# Nanobody mutations against an EthD domain-containing protein

An arginine on a β-strand of the target, an EthD domain-containing protein from Alphaproteobacteria, offered a long charged side chain and backbone hydrogen-bonding groups at the same spot. The binder was a 125-residue nanobody. All structures and binding outcomes described here came from computation, and none was measured.

Target sequence: MPAAFFIVRATVTDPAKRAAFDAWYSREHVPDAVKSFGATRAWRYWSLTEPSLHHAMYQFPDQDALDRAMSGPHLDRLIADFNRDWPDETRTREMLVLAEEFVP

Starting nanobody sequence: QVQLVESGGGVVQTGDSLMLSCTVSGHTFKYYSLGWFRQTPRKQREFVAAIGLGETLTIYGNSVKGRFTVSRDNAKNMVYLRMNSLKPEDTAVYFCAVDAKNHFRLSREENYDYWGQGTQVTVSS

Here is the predicted structure of the unmutated complex.
């Protein structure tokens, strides 16, 4: 079964907030989300072409594991935690299934 | 392309209940957030209710909270709005909508990408 991924894109429009957002996401949010979702790995990115844009990506063993995480109770709590601390920042999300991993 | 078709509207009396249904095309339904909005001639479109990817993330507009319930059936590609204790003020065209980008704020109509044609609900005194 191919791996599946959940991506959250957040826009931090105010440059003055980005350092605090970065630290909060690293110290609190990613560890909580990985544990709560049962993710196998996670990554965070700042976009090089859109400086306001942050990505968090969570890996799951397969699509069934992703679907369980997205329909479970922990997602609502994580959303509430984000909205409490970052009320002005907007987000979108994406769900992906691995088509190919190429290792040179 | 996502297509939405509402059904279940009609003329009812004050205090009655009614259930609206919305059929959403496509096999990716379970990855969408879904909303219900309503429009009257005198007011801009009003948020009614929304449901996220899981059945537990539901939110309601203040005017319908406690009376309306939103739910979804992923196997049938359907979203529902159960409307109890209907009032004349609930008279409107009701629209279902899909947020295909899965915004985290579900009450904002500008976050919805696809819309149904609407179904009329009329509540008589």
């Amino acid at each position: 079964m191919p791996a599946a991924f959940f991506i959250v894109r957040a826009t931090v429009t105010d440059p003055a907030k980005r350092a605090a957002f970065d630290a909060w996401y690293s110290r609190e949010h990613v560890p909580d989300a990985v544990k709560s979702f049962g993710a196998t790995r996670a990554w965070r990115y700042w976009s090089l072409t859109e400086p306001s844009l942050h990505h968090a990506m969570y890996q799951f063993p397969d699509q069934d594991a992703l679907d369980r995480a997205m329909s479970g109770p922990h997602l609502d709590r994580l959303i509430a935690d984000f909205n409490r601390d970052w009320p002005d920042e907007t987000r979108t999300r994406e769900m992906l299934v691995l088509a190919e991993e190429f290792v040179p | 392309q996502v297509q939405l078709v509402e059904s279940g509207g009609g003329v009812v009396q004050t205090g009655d209940s009614l259930m609206l249904s919305c059929t959403v095309s496509g096999h990716t339904f379970k990855y969408y957030s879904l909303g219900w909005f309503r429009q009257t001639p005198r007011k801009q479109r009003e948020f009614v209710a929304a449901i996220g990817l899981g059945e537990t993330l539901t939110i309601y507009g203040n005017s319908v909270k406690g009376r309306f319930t939103v739910s979804r059936d992923n196997a049938k590609n359907m979203v529902y709005l159960r409307m109890n204790s209907l009032k004349p003020e609930d008279t409107a065209v009701y629209f279902c909508a899909v947020d295909a980008k899965n915004h985290f704020r579900l009450s904002r109509e500008e976050n919805y990408d696809y819309w149904g044609q609407g179904t009329q609900v009329t509540v008589s005194s």

Numbering runs sequentially along each chain, not by an antibody scheme. At the start, the binder's CDR3 loop lay along the target strand bearing that arginine, Arg93. CDR1 reached the target's helical Gln63 and Asp67, and CDR2 met Asp76, also in a helix. Each design was made from the best design so far and compared with it.

## 1. K101N

K101N, in CDR3, left the modelled interaction about unchanged and was not kept. Lys101 had made a backbone-to-backbone hydrogen bond with the target's Arg93, whereas asparagine only grazed Thr92 and Arg93. The contacts did not explain why losing that bond cost so little.

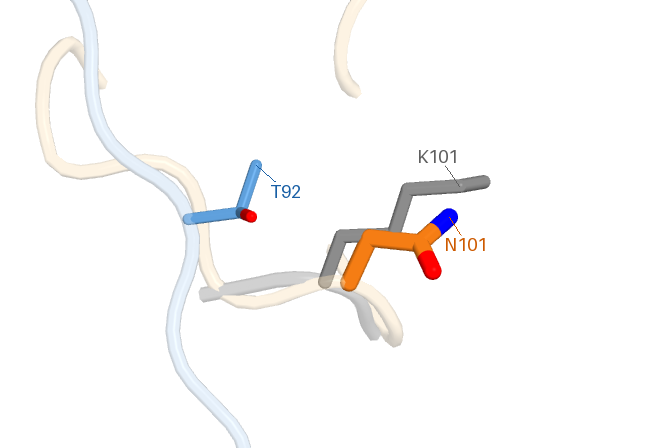
K101N beside the target's Thr92, with the old side chain gray, the new one orange and target residues blue. In every panel, a dashed line is a polar contact in that particular model; the text counts only contacts that most of the models share.

## 2. K30R

K30R, in CDR1, was computed to be neutral, so Lys30 stayed. Arginine preserved the salt bridge with the target's Asp67 and added packing against it. Either positive side chain apparently suited this acidic partner.

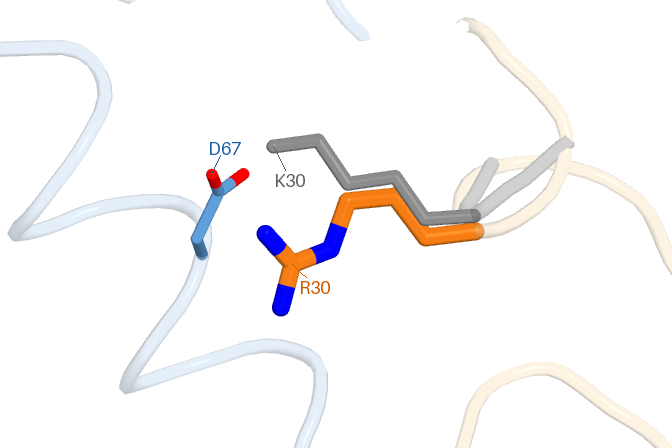
K30R with the target's Asp67.

## 3. K101E

K101E produced no clear predicted change and was set aside. Glutamate lost the backbone bond to the target's Arg93 and only brushed Thr92 and Arg93, forming no salt bridge. Elsewhere, binder Ser33 gained a hydrogen bond to Arg93 and binder Arg105 packed on the target's Pro87, perhaps compensating.

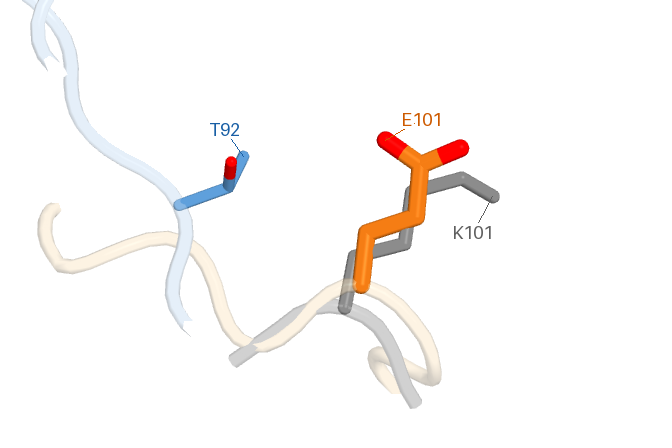
K101E near the target's Thr92.

## 4. L34M + E55K + D113K

With L34M + E55K + D113K, one mutation in each CDR, the modelled interaction held level, and none was retained. These positions had no steady target contact before or after, which probably explains the tolerance of two charge reversals. Binder Ser33 again gained a hydrogen bond to the target's Arg93.

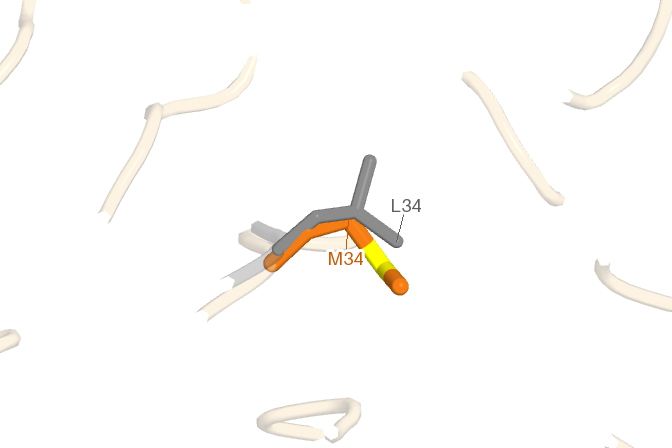
L34M, with no target residue close enough to draw.

## 5. L53I

L53I, in CDR2, made little predicted difference, and leucine remained. Leu53 had packed on the target's Arg93 and Met95; isoleucine did likewise and also reached Met70. Both hydrophobic shapes seemed to fit among these methionines.

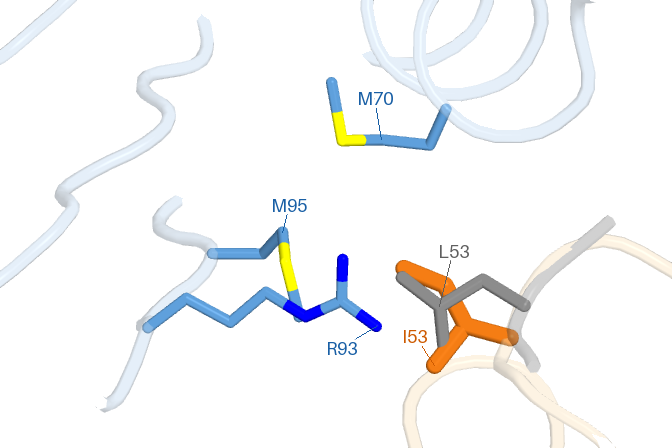
L53I with the target's Met70, Arg93 and Met95.

## 6. L57I

L57I, also in CDR2, was computed to be neutral and was not adopted. Both isomers packed on the target's Asp76, so moving the side-chain branch apparently mattered little.

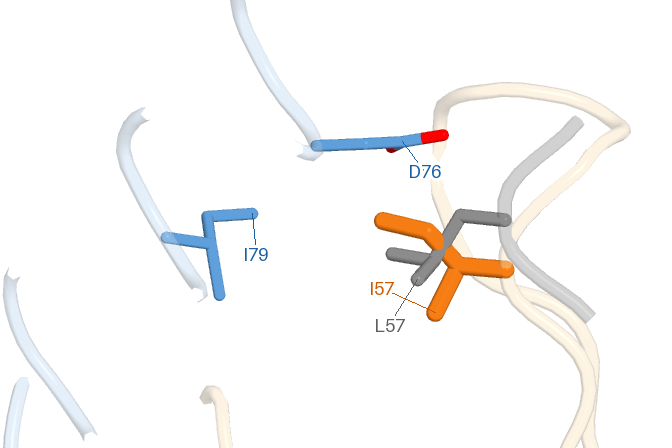
L57I with the target's Asp76 and Ile79.

## 7. H103R

H103R, in CDR3, brought a predicted gain and became the best design so far. His103 had packed on the target's Thr92, while arginine made only glancing contact with Arg91, Thr92 and Arg93. Binder Lys101 now packed on Thr92 instead.

Other changes looked costly. Binder Leu53 lost its packing on the target's Met95, binder Phe104 lost Val8 and Arg91, and binder Arg105 came near the like charge of Arg91. A resettling of the loop may have helped, but the contacts gave no clear explanation.

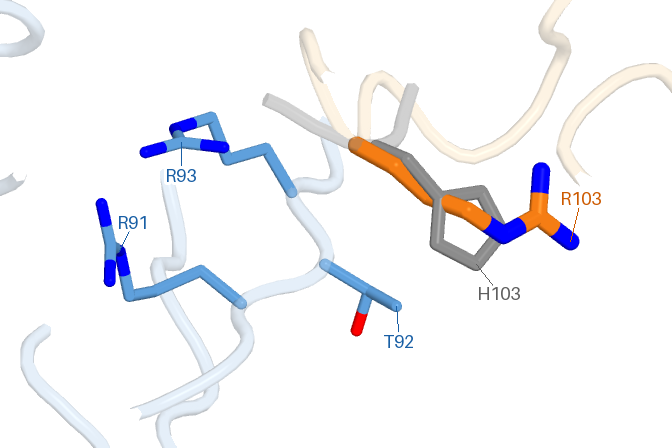
H103R with the target's Arg91, Thr92 and Arg93.

## 8. N102S

N102S, in CDR3, gave a predicted loss and was dropped. Like asparagine, serine packed on the target's Arg93 and hydrogen-bonded to it through its own backbone. Binder residues Leu53, Leu57 and Phe104 even gained packing, on the target's Met95, Ile79 and Arg91 respectively. Asparagine's amide may have fitted better, though the contacts did not show why.

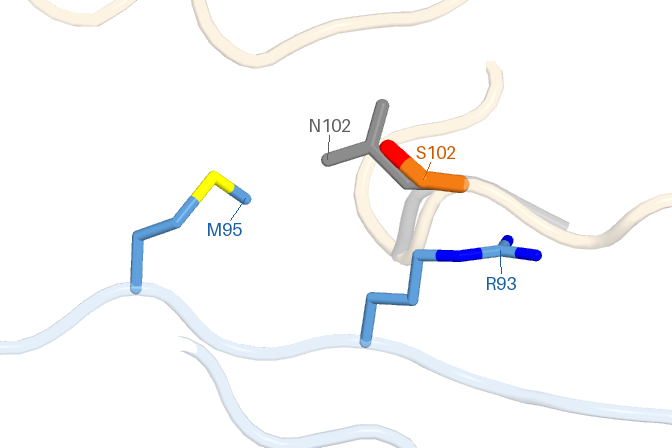
N102S with the target's Arg93 and Met95.

## 9. G54P + R103S + R105Y

G54P + R103S + R105Y weakened the modelled interaction, and the set was discarded. In CDR2, Gly54 had skimmed the target's Met70 and Ser71, whereas proline packed on Leu75. In CDR3, Ser103 kept only a faint contact with the target's Arg91. Tyr105 packed on Thr90 and removed the charge repulsion with Arg91, but gave up arginine's hydrogen bonds to the backbone of Pro87 and Glu89.

Binder Leu57 also lost a backbone bond to the target's Asp76, although binder Leu53 and Phe104 gained contacts. The lost hydrogen bonds were a plausible cause, but no single mutation could be blamed.

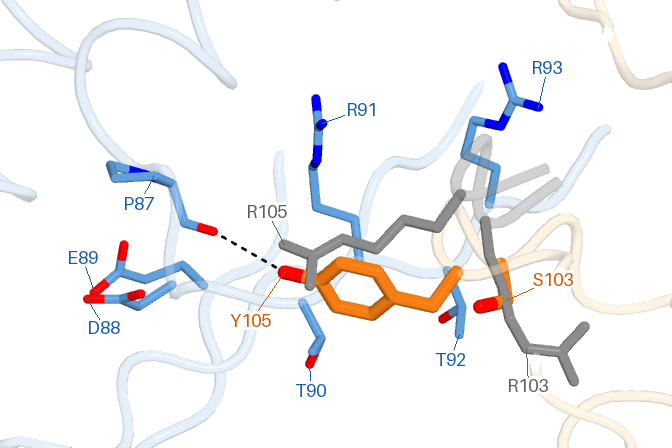
R105Y and R103S with the target's Pro87 through Arg93.

## 10. Y31G

Y31G, in CDR1, caused a large predicted loss and was rejected. Tyr31 had hydrogen-bonded to the target's Gln63 and Asp67 and packed on Asp67 and Met95. With glycine, the binder could not be placed confidently, suggesting that tyrosine anchored it across helix and strand.

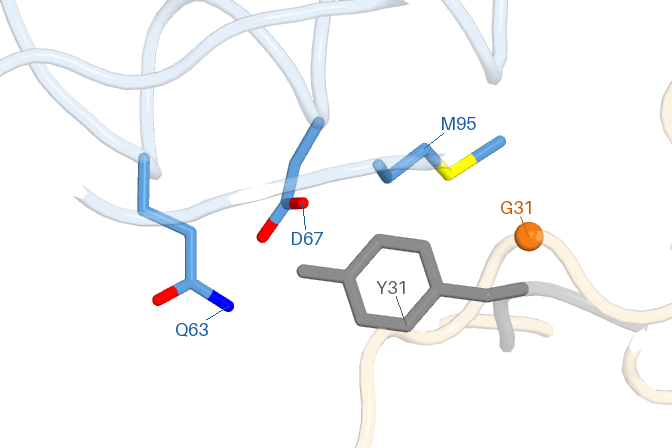
Y31G with the target's Gln63, Asp67 and Met95.

## 11. L53I + N102V + R103K

L53I + N102V + R103K was computed to be unfavorable and was not carried forward. Leu53 had been packing on the target's Leu75, while isoleucine just brushed Met70 and Met95. Val102 kept the backbone bond and packing with the target's Arg93, and Lys103 gained packing on Thr92 and a backbone bond to Arg93. Losing Asn102 was a reasonable suspect given design 8, but its effect was not isolated.

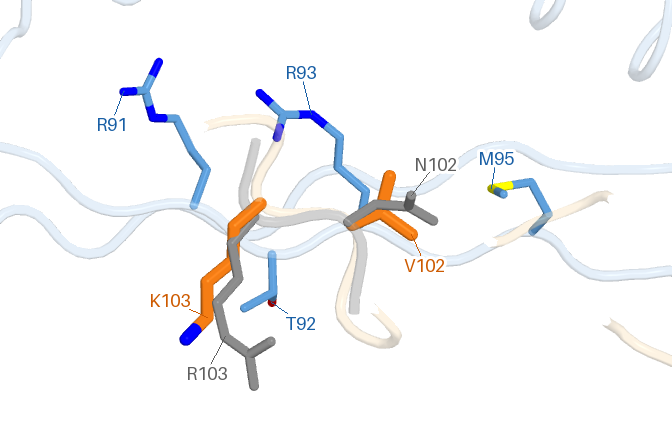
N102V and R103K with the target's Arg91, Thr92, Arg93 and Met95.

## 12. F104T

F104T, in CDR3, strengthened the modelled interaction and joined H103R in the best design so far. Phenylalanine had packed on the target's Ile79 and Arg93. Threonine instead packed on Thr90 and hydrogen-bonded to the backbone of Arg91 through both its backbone and its hydroxyl. A small, β-branched polar residue probably let the loop pair more closely with the strand.

Binder Arg105 exchanged its bonds to the target's Pro87 and Glu89 for one to the backbone of Asp88, escaping the repulsion from Arg91. Binder Leu53 and Leu57 gained packing on the target's Met95 and Ile79, respectively.

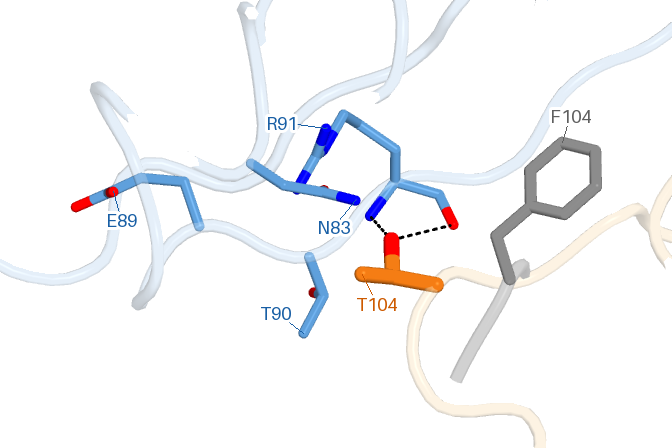
F104T with the target's Asn83, Glu89, Thr90 and Arg91, the old binder laid onto the new pose.

## 13. K101N

K101N gave a predicted loss in this background, so lysine stayed. Asparagine kept the backbone-to-backbone bond with the target's Arg93 but lost the packing on Thr92. Lys101 had acquired that packing only with H103R, which may explain why the same mutation was neutral in design 1.

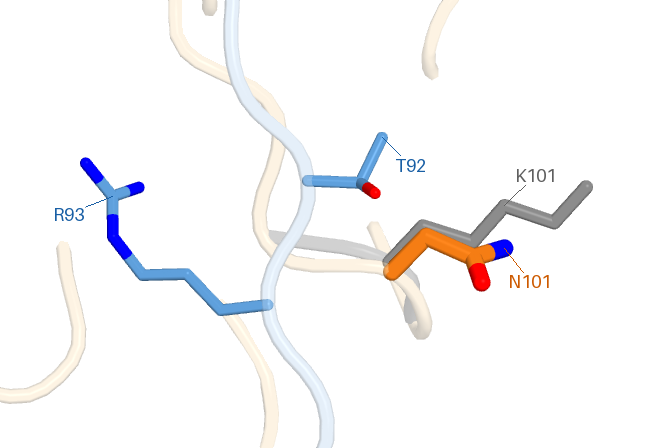
K101N with the target's Thr92 and Arg93.

## 14. T28N + E55G + A100P

T28N + E55G + A100P was computed to be favorable, and all three entered the best design so far. Position 28, in CDR1, had no steady target contact either way. Position 55, in CDR2, grazed the target's Asp76 before and after, and Pro100, in CDR3, gained a light touch on Arg93. Proline may have stiffened the loop, or removing glutamate may have eased repulsion from Asp76, but these sparse contacts could not establish a cause.

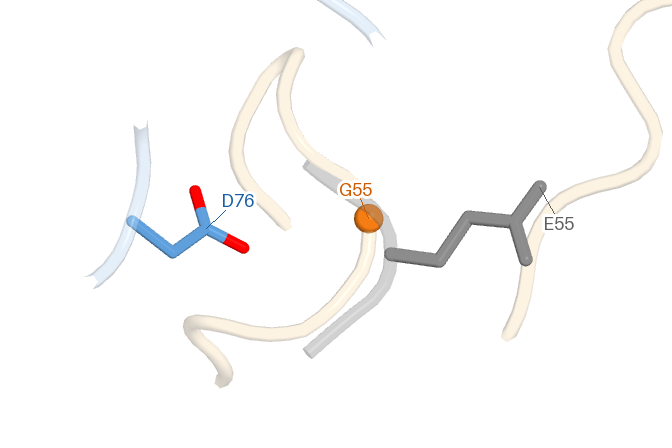
E55G near the target's Asp76.

## 15. Y31H

Y31H made the modelled interaction much weaker and was abandoned. Histidine retained the hydrogen bond to the target's Asp67 and the packing on Met95, but lost the bond to Gln63 and the packing on Asp67. Binder Lys30 gained packing on Asp67. Together with Y31G, this suggested a need for tyrosine's full ring and far-reaching hydroxyl.

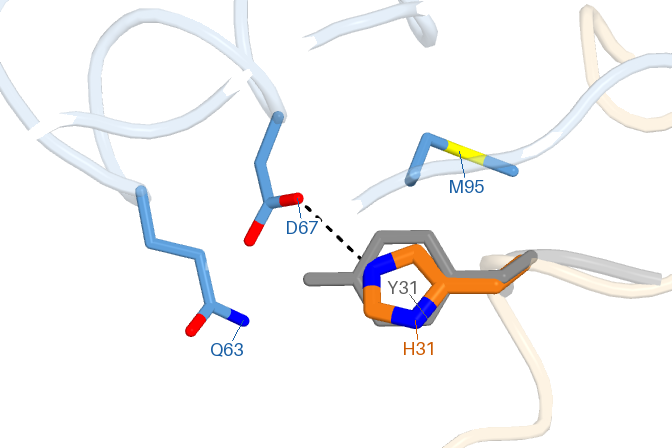
Y31H with the target's Gln63, Asp67 and Met95.

## 16. N102H

N102H led to a large predicted loss, and asparagine was retained. By now, the Asn102 side chain was hydrogen-bonding to the backbone of the target's Arg93. Histidine lost that bond, while keeping its own backbone bond and packing with Arg93 and adding packing on Ile79. Binder Lys101 also lost its packing on the target's Thr92. Since smaller and larger replacements both fared worse, asparagine's particular geometry probably mattered.

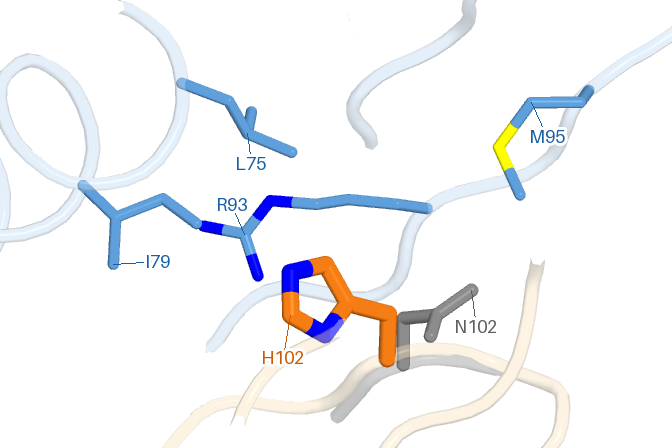
N102H with the target's Leu75, Ile79, Arg93 and Met95.

## 17. T56S

T56S, in CDR2, left predicted binding essentially level and was not kept. Both residues hydrogen-bonded to the target's Asp76 through backbone and side chain, so threonine's methyl group appeared dispensable.

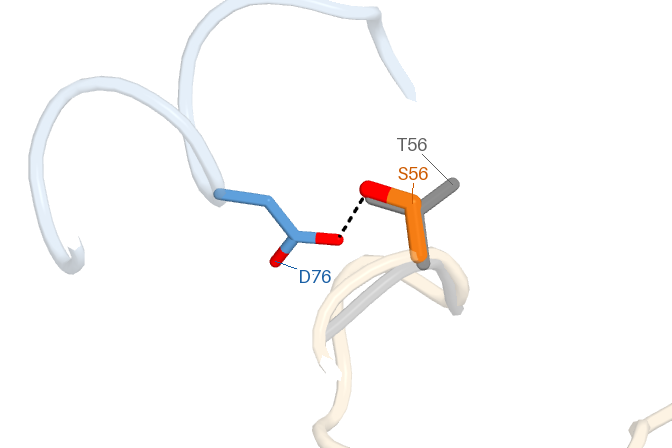
T56S with the target's Asp76.

## What this target wants from a binder

Design 14 was the best overall, carrying T28N + E55G + A100P + H103R + F104T. Its predicted binding was far stronger than the starting nanobody's, and its interface was modelled with confidence.

Final sequence: QVQLVESGGGVVQTGDSLMLSCTVSGHNFKYYSLGWFRQTPRKQREFVAAIGLGGTLTIYGNSVKGRFTVSRDNAKNMVYLRMNSLKPEDTAVYFCAVDPKNRTRLSREENYDYWGQGTQVTVSS

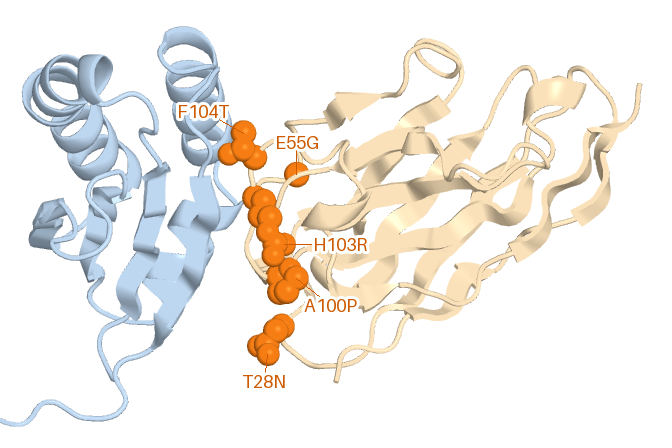
The final complex, with the target pale blue, the binder pale orange and side chains that differ from the start as orange spheres.

Along the target's Thr90 to Arg93, the predictions favored a CDR3 that hydrogen-bonded to the backbone. That meant asparagine at binder position 102, threonine over phenylalanine at 104, and lysine at 101 to pack on Thr92. Arginine was preferred to histidine at 103 for unclear reasons, and binder Arg105 bonded to the backbone of the target's Asp88.

Against the helices, the predictions favored tyrosine at binder position 31, spanning the target's Gln63, Asp67 and Met95, with lysine or arginine at 30 for Asp67. A small hydroxyl side chain at binder position 56 suited the target's Asp76. Leucine or isoleucine served at binder positions 53 and 57, where the final leucines covered the target's Met70, Leu75, Met95, Asp76 and Ile79.

The changes the predictions most disfavored were shrinking binder Tyr31 and replacing binder Asn102, especially with histidine. Shortening binder Lys101 was also unfavorable once it packed on the target, and extra packing alone did not reliably bring a predicted gain.